Biochemist: The target is the replication protein A 14 kDa subunit from Clupeocephala: MFLPRTRGKKTHSQQRNMSGVFESPKPRINASMLSQHVNRPVCLTGRVEKVHPSGKSFTLTDGEGKTVSVELNDPLDEELSGIVEVVGMVSNKGAVMATAYTALREEKIPFDLELYNEALKVVHDFPQYYPFQ

The starting design is an antibody Fv: VH: EVQLQESGPSLVKPSQTLSLTCSVTGDSNFIFTVSWIRKFPGNKLEYMGYIASSEFIFYHPSLKSRISITRDTSKNQYYLQLNSVTTEDTATYYCASDFDAVWGAGTTVTVSS VL: DIVLTQSPATLSVTPGDSVSLSCRASQSVENFLHWYQQKSHESPRLLIKYATTLESGIPSRFSGSGSGTDFTLSINSVETEDFGMYFCQQNYGRVDTFGGGTKLEIK

Folding the sequences together gives this model.
Amino acid sequence: MFLPRTRGKKTHSQQRNMSGVFESPKPRINASMLSQHVNRPVCLTGRVEKVHPSGKSFTLTDGEGKTVSVELNDPLDEELSGIVEVVGMVSNKGAVMATAYTALREEKIPFDLELYNEALKVVHDFPQYYPFQ
Amino acid sequence: EVQLQESGPSLVKPSQTLSLTCSVTGDSNFIFTVSWIRKFPGNKLEYMGYIASSEFIFYHPSLKSRISITRDTSKNQYYLQLNSVTTEDTATYYCASDFDAVWGAGTTVTVSS
Amino acid sequence: DIVLTQSPATLSVTPGDSVSLSCRASQSVENFLHWYQQKSHESPRLLIKYATTLESGIPSRFSGSGSGTDFTLSINSVETEDFGMYFCQQNYGRVDTFGGGTKLEIK
């Protein structure tokens, strides 16, 4: 069971909205792909490295060991650690402005970020076989 | 809390290189981006560029040929170098961090013969 | 570059008045618009981020509204400490830009 969505996304449920049909799928990327997605939505998975004392930002380290800053509209209201999946817009400074995030549960079997990263590369190198992620 | 302080010469001659240092103190472990911004006489602000912890470096296109932004994380210092200055580079120079929420006090640099 | 046009250039008011400052962008910046205050001999202070979000520590008499190209900073009941320069700034485009500023001064 994934942890519930955090304060930063309390009301943002996808909403289903319906409108949501709406949008293009959010590509799954790593840090090295951020510059290609400025001002576009992305999905980024990494391990939480640091959480700012204000709770309004944190950093993720991806499967290549690169660090990305994540900014939140509302402060975190609980501790955040481990593997987290973030959905948000890429800023022009290479941060992800999160609209949602989900902590992955990896109690007994660790999430293999390096393997995940290799899968991302394959998907991006062969879009004709993997049009959506 | 994070504090930033600019340092460097207050007077530089035309055609020389302006070199400024931004020193970061306090909770420096949470510095993700350091930006350089300058304010010209007449209160016009210009974003010069930045360096991010993810190794993103950005320079304003109008300055790209003569600007360099670097850092020394072991000293918690960030550096601005602006080559071939003219009197039009006279300004108050600021560094800022925390996605431009925290600014240094600024240092005024006059470019004059 | 995205041009931010602030109006009026100068706004003269008496403490206690409520005021609105305008910032208009040459193209949409969505909500990537931020407001700063700069008093004489001080560095800029972030007031509002992402058009409407009040920065921590900023008095609630400040508020922001708008999206796209038209943005407003409102100050409800101006206090003597509020006089100074106000700048809008966008970080949507490839290059961050600032508006020309509005000077808020005592009448």

How does it sit?

Structural biologist: The structures and binding changes here are all computed, not measured. Numbering is sequential along each chain; H: and L: mark the heavy and light chains, and target residues have no prefix.

The antibody surrounds the target loop bearing N92 and K93. H:D100 and L:D96 form salt bridges with K93, while H:Y50, L:N91 and L:D96 hydrogen-bond to N92. H:F30 lies against K50, H52 and P53, and H:F56 against L34, S35, K93 and G94.

Biochemist: After H:F32K, how well does it bind?

Structural biologist: Less well, by prediction. The CDR-H1 phenylalanine rests on T59 and S69, whereas lysine finds no well-defined position, which suggests lost packing. The starting design stays.

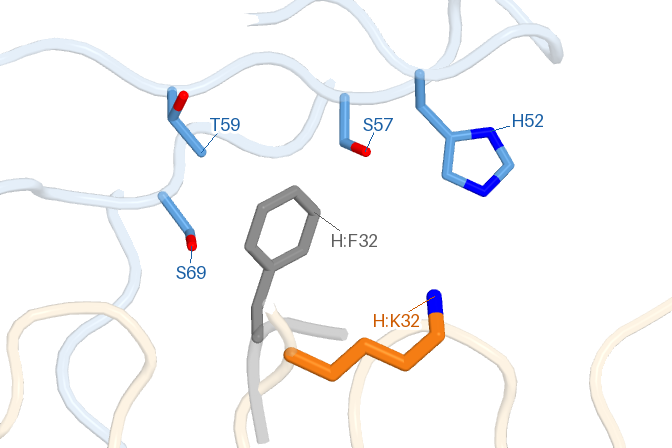
H:F32K with the old side chain gray, the new one orange, and target residues H52, S57, T59 and S69 blue. Each close-up shows one of several predicted models, with close polar atoms joined by dashes; the discussion ignores those that don't recur across predictions.

Biochemist: Would it bind better or worse after H:S53I/H:F56W?

Structural biologist: Better, the prediction says, and this mutant becomes the current lead. In CDR-H2, isoleucine reaches T67, where serine has no lasting contact. The larger tryptophan keeps phenylalanine's partners and adds V38 and N92. Both plausibly bury more surface, but their contributions can't be separated.

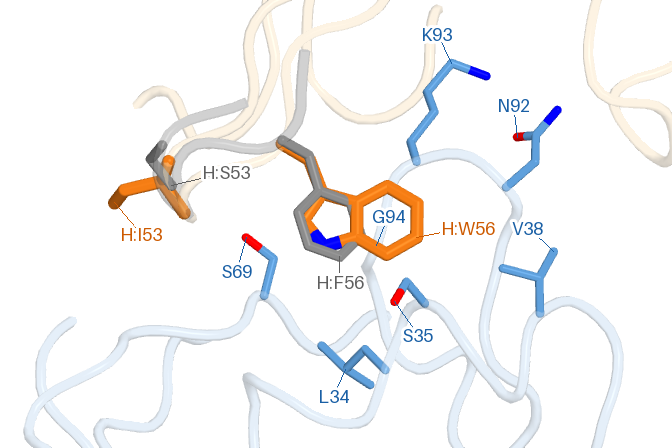
H:S53I/H:F56W with target residues L34, S35, V38, N92 and K93.

Biochemist: Any binding benefit from H:I53Q?

Structural biologist: None predicted; it's probably a liability. Glutamine still touches T67 and adds a hydrogen bond to S69, but that may not repay stripping water from its amide. Isoleucine stays.

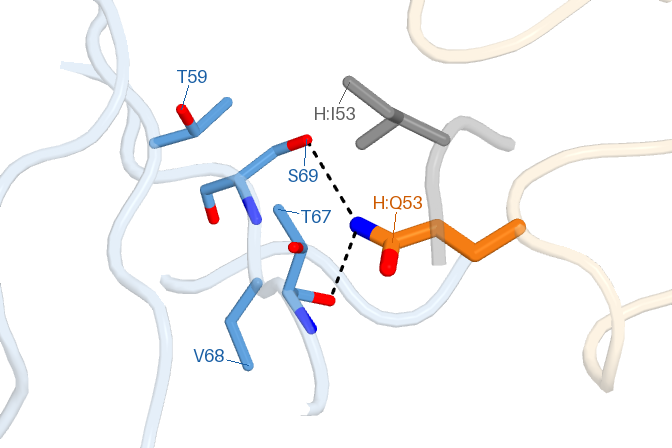
H:I53Q with target residues T59, T67, V68 and S69.

Biochemist: Does H:S54E make it a weaker binder?

Structural biologist: No, a far stronger one by prediction, and it becomes the current lead. This CDR-H2 serine only grazes T67 and G94. Glutamate lies along K66 and T67 and hydrogen-bonds to the T67 backbone, so its reach, and perhaps its charge near the lysine, seem to suit the site. Elsewhere, L:E30 gains a salt bridge with R40, and H:W56 loses V38.

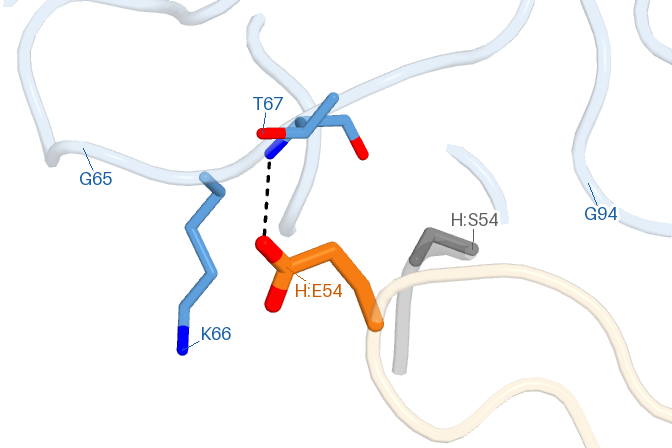
H:S54E with target residues G65, K66, T67 and G94.

Biochemist: H:E54P: good idea or bad idea for binding?

Structural biologist: Bad idea; predicted binding drops. Proline gives up K66 and the hydrogen bond and only brushes T67, presumably because its short ring lacks a polar tip. Glutamate stays.

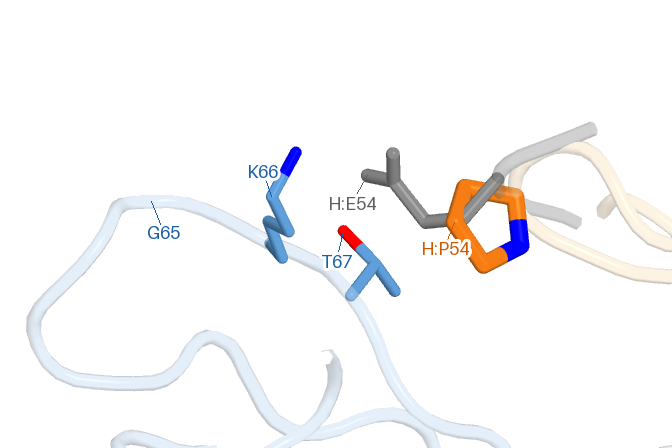
H:E54P with target residues G65, K66 and T67.

Biochemist: How well does it bind after H:T33A/H:D98E?

Structural biologist: Less well than the current lead, as modelled, so neither is kept. In CDR-H3, aspartate touches and hydrogen-bonds to H52, while the longer glutamate hardly meets it. Position H:33 in CDR-H1 skims K93 either way. Losing the H52 bond may matter, but other contacts shift too, and neither replacement is isolated.

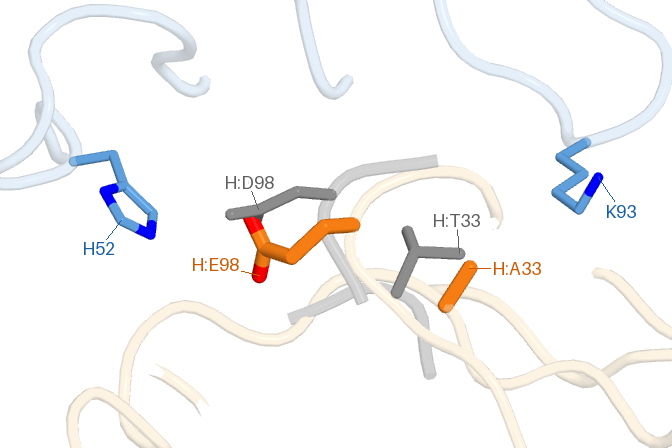
H:T33A/H:D98E with target residues H52 and K93.

Biochemist: Better or worse after H:E54R/H:W56F?

Structural biologist: Far worse in the prediction, and both are dropped. Arginine keeps the bond to the T67 backbone but loses the packing on K66 and T67, and brings positive charge near a lysine. Phenylalanine holds S35 and G94 but lets go of L34 and K93. Either could be costly.

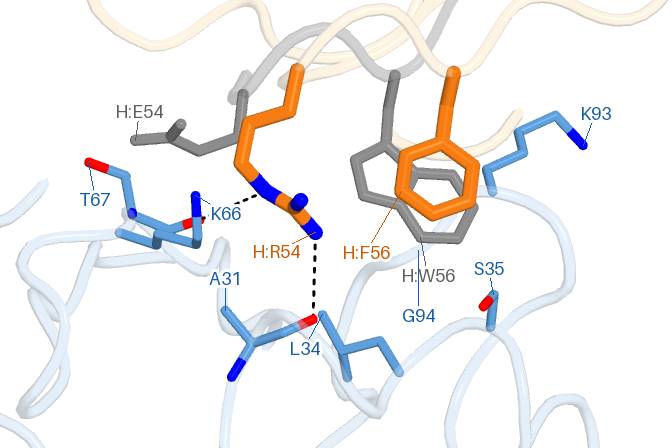
H:E54R/H:W56F with target residues L34, S35, K66, T67 and K93.

Biochemist: Does binding gain anything from H:I31T?

Structural biologist: No, it's a predicted liability, so isoleucine stays. Neither side chain at this CDR-H1 position holds a target contact. The salt bridge from L:E30 to R40 disappears, but nothing local explains the result.

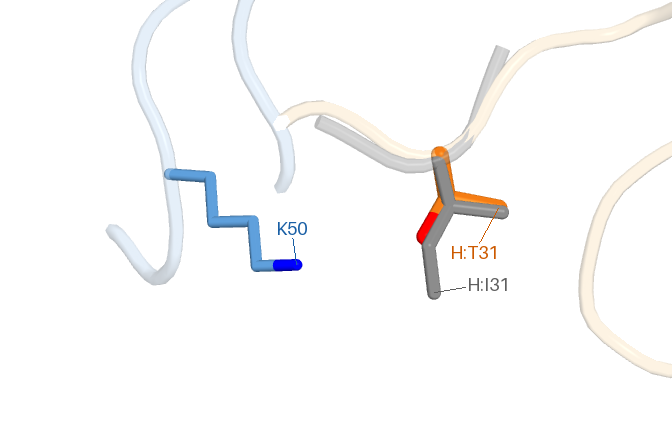
H:I31T with target residue K50.

Biochemist: Is the binder weaker with H:F32H?

Structural biologist: Not weaker, just about equivalent by prediction, so the current lead stands. In that design the phenylalanine rests on H52. Histidine only grazes it, and H:F99 loses M97, apparently at little net cost.

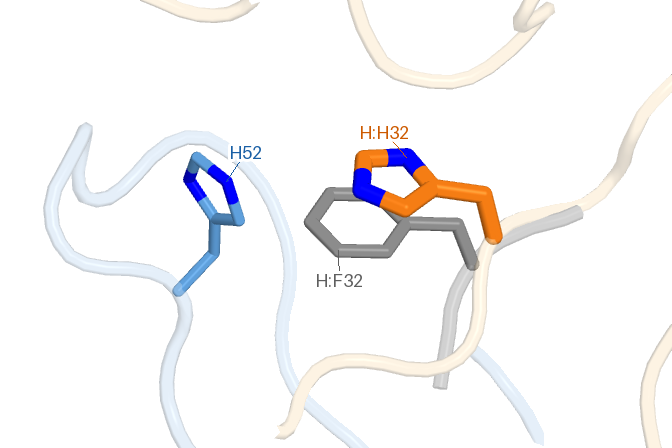
H:F32H with target residue H52.

Biochemist: Is H:I53R a good or bad idea?

Structural biologist: Bad; computed binding falls. Isoleucine lies along T67, V68 and S69 in the current lead. Arginine keeps T67 but trades the others for T59 and a salt bridge with E49. As with glutamine, a new polar contact seems a poor substitute for compact hydrophobic packing. Isoleucine stays.

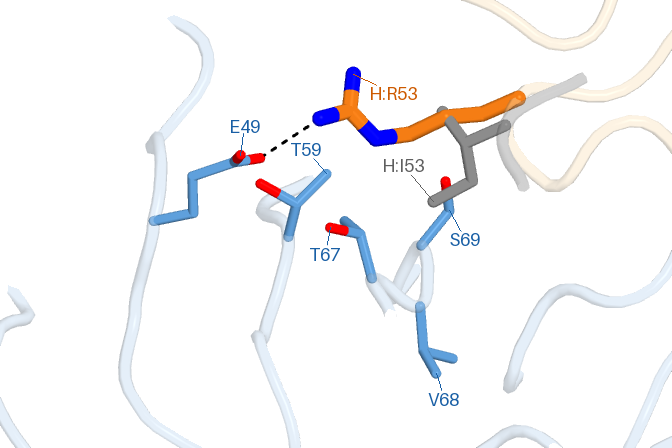
H:I53R with target residues E49, T59, T67, V68 and S69.

Biochemist: After H:F30E/L:N91D, how well does it bind?

Structural biologist: Far less well, the prediction says, so neither carries forward. The CDR-H1 phenylalanine spans K50, V51, H52 and T59; glutamate keeps only K50, albeit with a salt bridge, and H:N29 loses its bond to K50. In CDR-L3, aspartate preserves the backbone hydrogen bond to N92. Lost aromatic packing is a plausible cause, though the added light-chain charge may contribute.

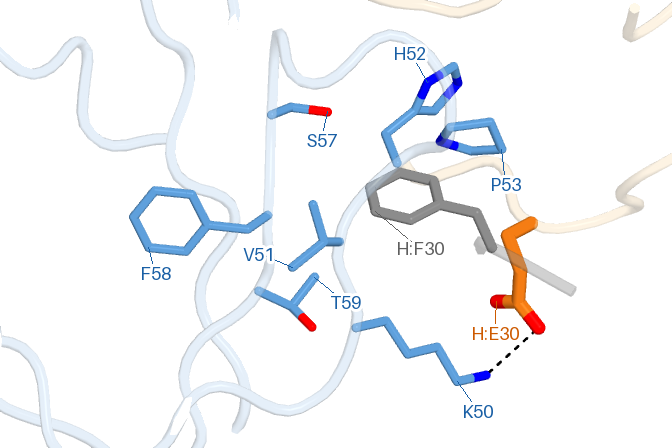
H:F30E with target residues K50, V51, H52, P53 and T59.

Biochemist: Would H:F32S/L:Y50L bind better or worse?

Structural biologist: Worse, as modelled, and the current lead stands. Serine loses the ring's contact with H52, while position L:50 in CDR-L2 scarcely meets M97 with either residue. H:F99 also loses M97, and L:E30 loses R40. The smaller side chains may leave the interface less supported.

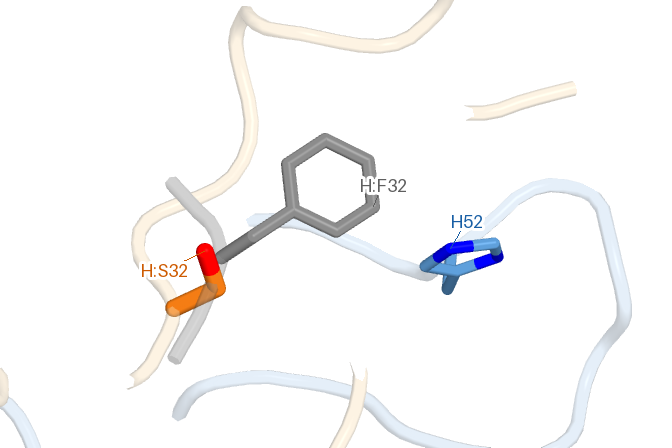
H:F32S with target residue H52.

Biochemist: Any benefit from H:F30H/L:E30F?

Structural biologist: None; it's a large predicted liability and isn't kept. Histidine retains H52, adds P53 and hydrogen-bonds to the V51 backbone, but stops packing against K50, V51 and T59. In CDR-L1, phenylalanine forfeits the R40 salt bridge and finds no stable partner. Both losses could count.

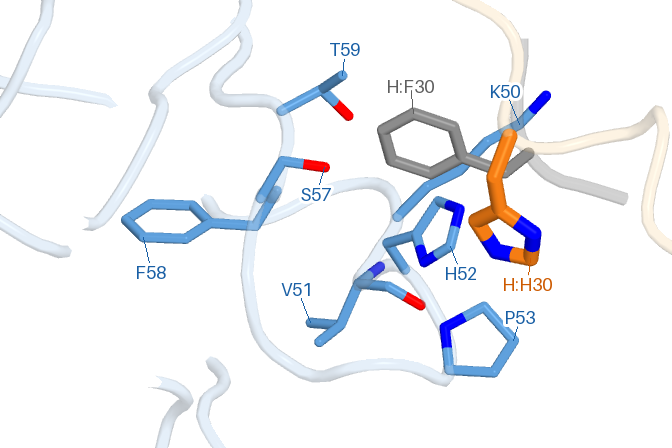
H:F30H with target residues K50, V51, H52, P53 and T59.

Biochemist: Does H:F32H/H:T33A weaken binding?

Structural biologist: It's predicted to strengthen it, and this mutant becomes the current lead. Where phenylalanine touches H52, histidine now nestles against S69, K93 and A95, hydrogen-bonding to S69 and the K93 backbone. Alanine, like threonine, only skims K93. H:D27 gains a hydrogen bond to H52 and H:Y47 one to K93, though some packing elsewhere is lost.

Histidine alone is about neutral, so the smaller neighbour may let it settle differently. Alanine also appears in the poorer mutant with H:D98E, so its value seems to depend on context.

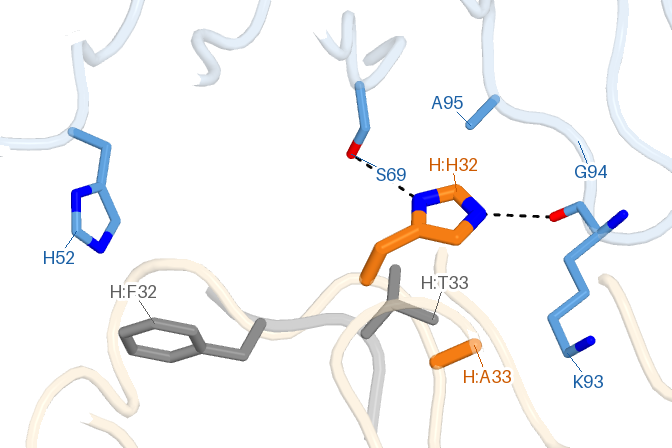
H:F32H/H:T33A with target residues H52, S69, K93, G94 and A95.

Biochemist: L:N31T/L:N91V: good or bad for binding?

Structural biologist: Neither, really; predicted binding holds steady, and so does the current lead. Position L:31 in CDR-L1 has no consistent target contact either way. Valine keeps the bond from L:91 to N92, as one might expect of a backbone interaction. L:K49 gains a salt bridge with E71 while H:Y47 loses its hydrogen bond to K93, and such shifts may cancel.

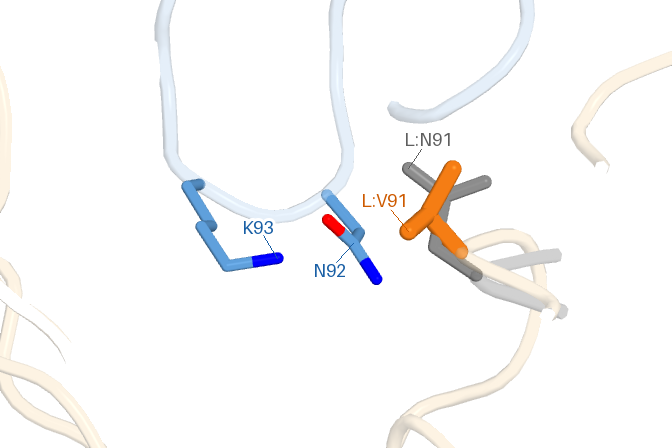
L:N91V with target residues N92 and K93.

Biochemist: Which design comes out best overall?

Structural biologist: The one carrying H:F32H/H:T33A/H:S53I/H:S54E/H:F56W, with a confidently modelled interface and far better predicted binding than the start: VH: EVQLQESGPSLVKPSQTLSLTCSVTGDSNFIHAVSWIRKFPGNKLEYMGYIAIEEWIFYHPSLKSRISITRDTSKNQYYLQLNSVTTEDTATYYCASDFDAVWGAGTTVTVSS VL: DIVLTQSPATLSVTPGDSVSLSCRASQSVENFLHWYQQKSHESPRLLIKYATTLESGIPSRFSGSGSGTDFTLSINSVETEDFGMYFCQQNYGRVDTFGGGTKLEIK

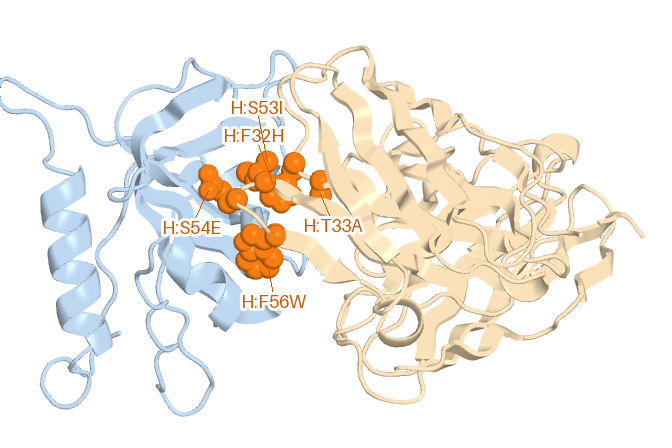
The final complex, target pale blue and binder pale orange, with side chains that differ from the start as orange spheres.

Biochemist: So what does this target want from a binder?

Structural biologist: The predictions favor a polar grip on N92 and K93 with close packing around it. H:Y47, H:Y50, H:D100 and L:D96 supply that grip, though no mutant tests them. In CDR-H2, they favor a branched hydrophobe at H:53 against T67 and, most clearly, glutamate at H:54 reaching K66 and the T67 backbone. In CDR-H1, they favor histidine at H:32 bridging S69 and K93, together with alanine at H:33. Phenylalanine at H:30 over K50 to P53 and tryptophan at H:56 over L34 and S35 also look preferable, though that evidence comes from paired replacements.

They argue against long polar side chains at H:53, proline at H:54, lysine at H:32 and threonine at H:31, and less certainly against arginine at H:54 or glutamate at H:98. Avoid giving up broad packing for a single salt bridge or hydrogen bond: the favored polar residues pack and hydrogen-bond at once.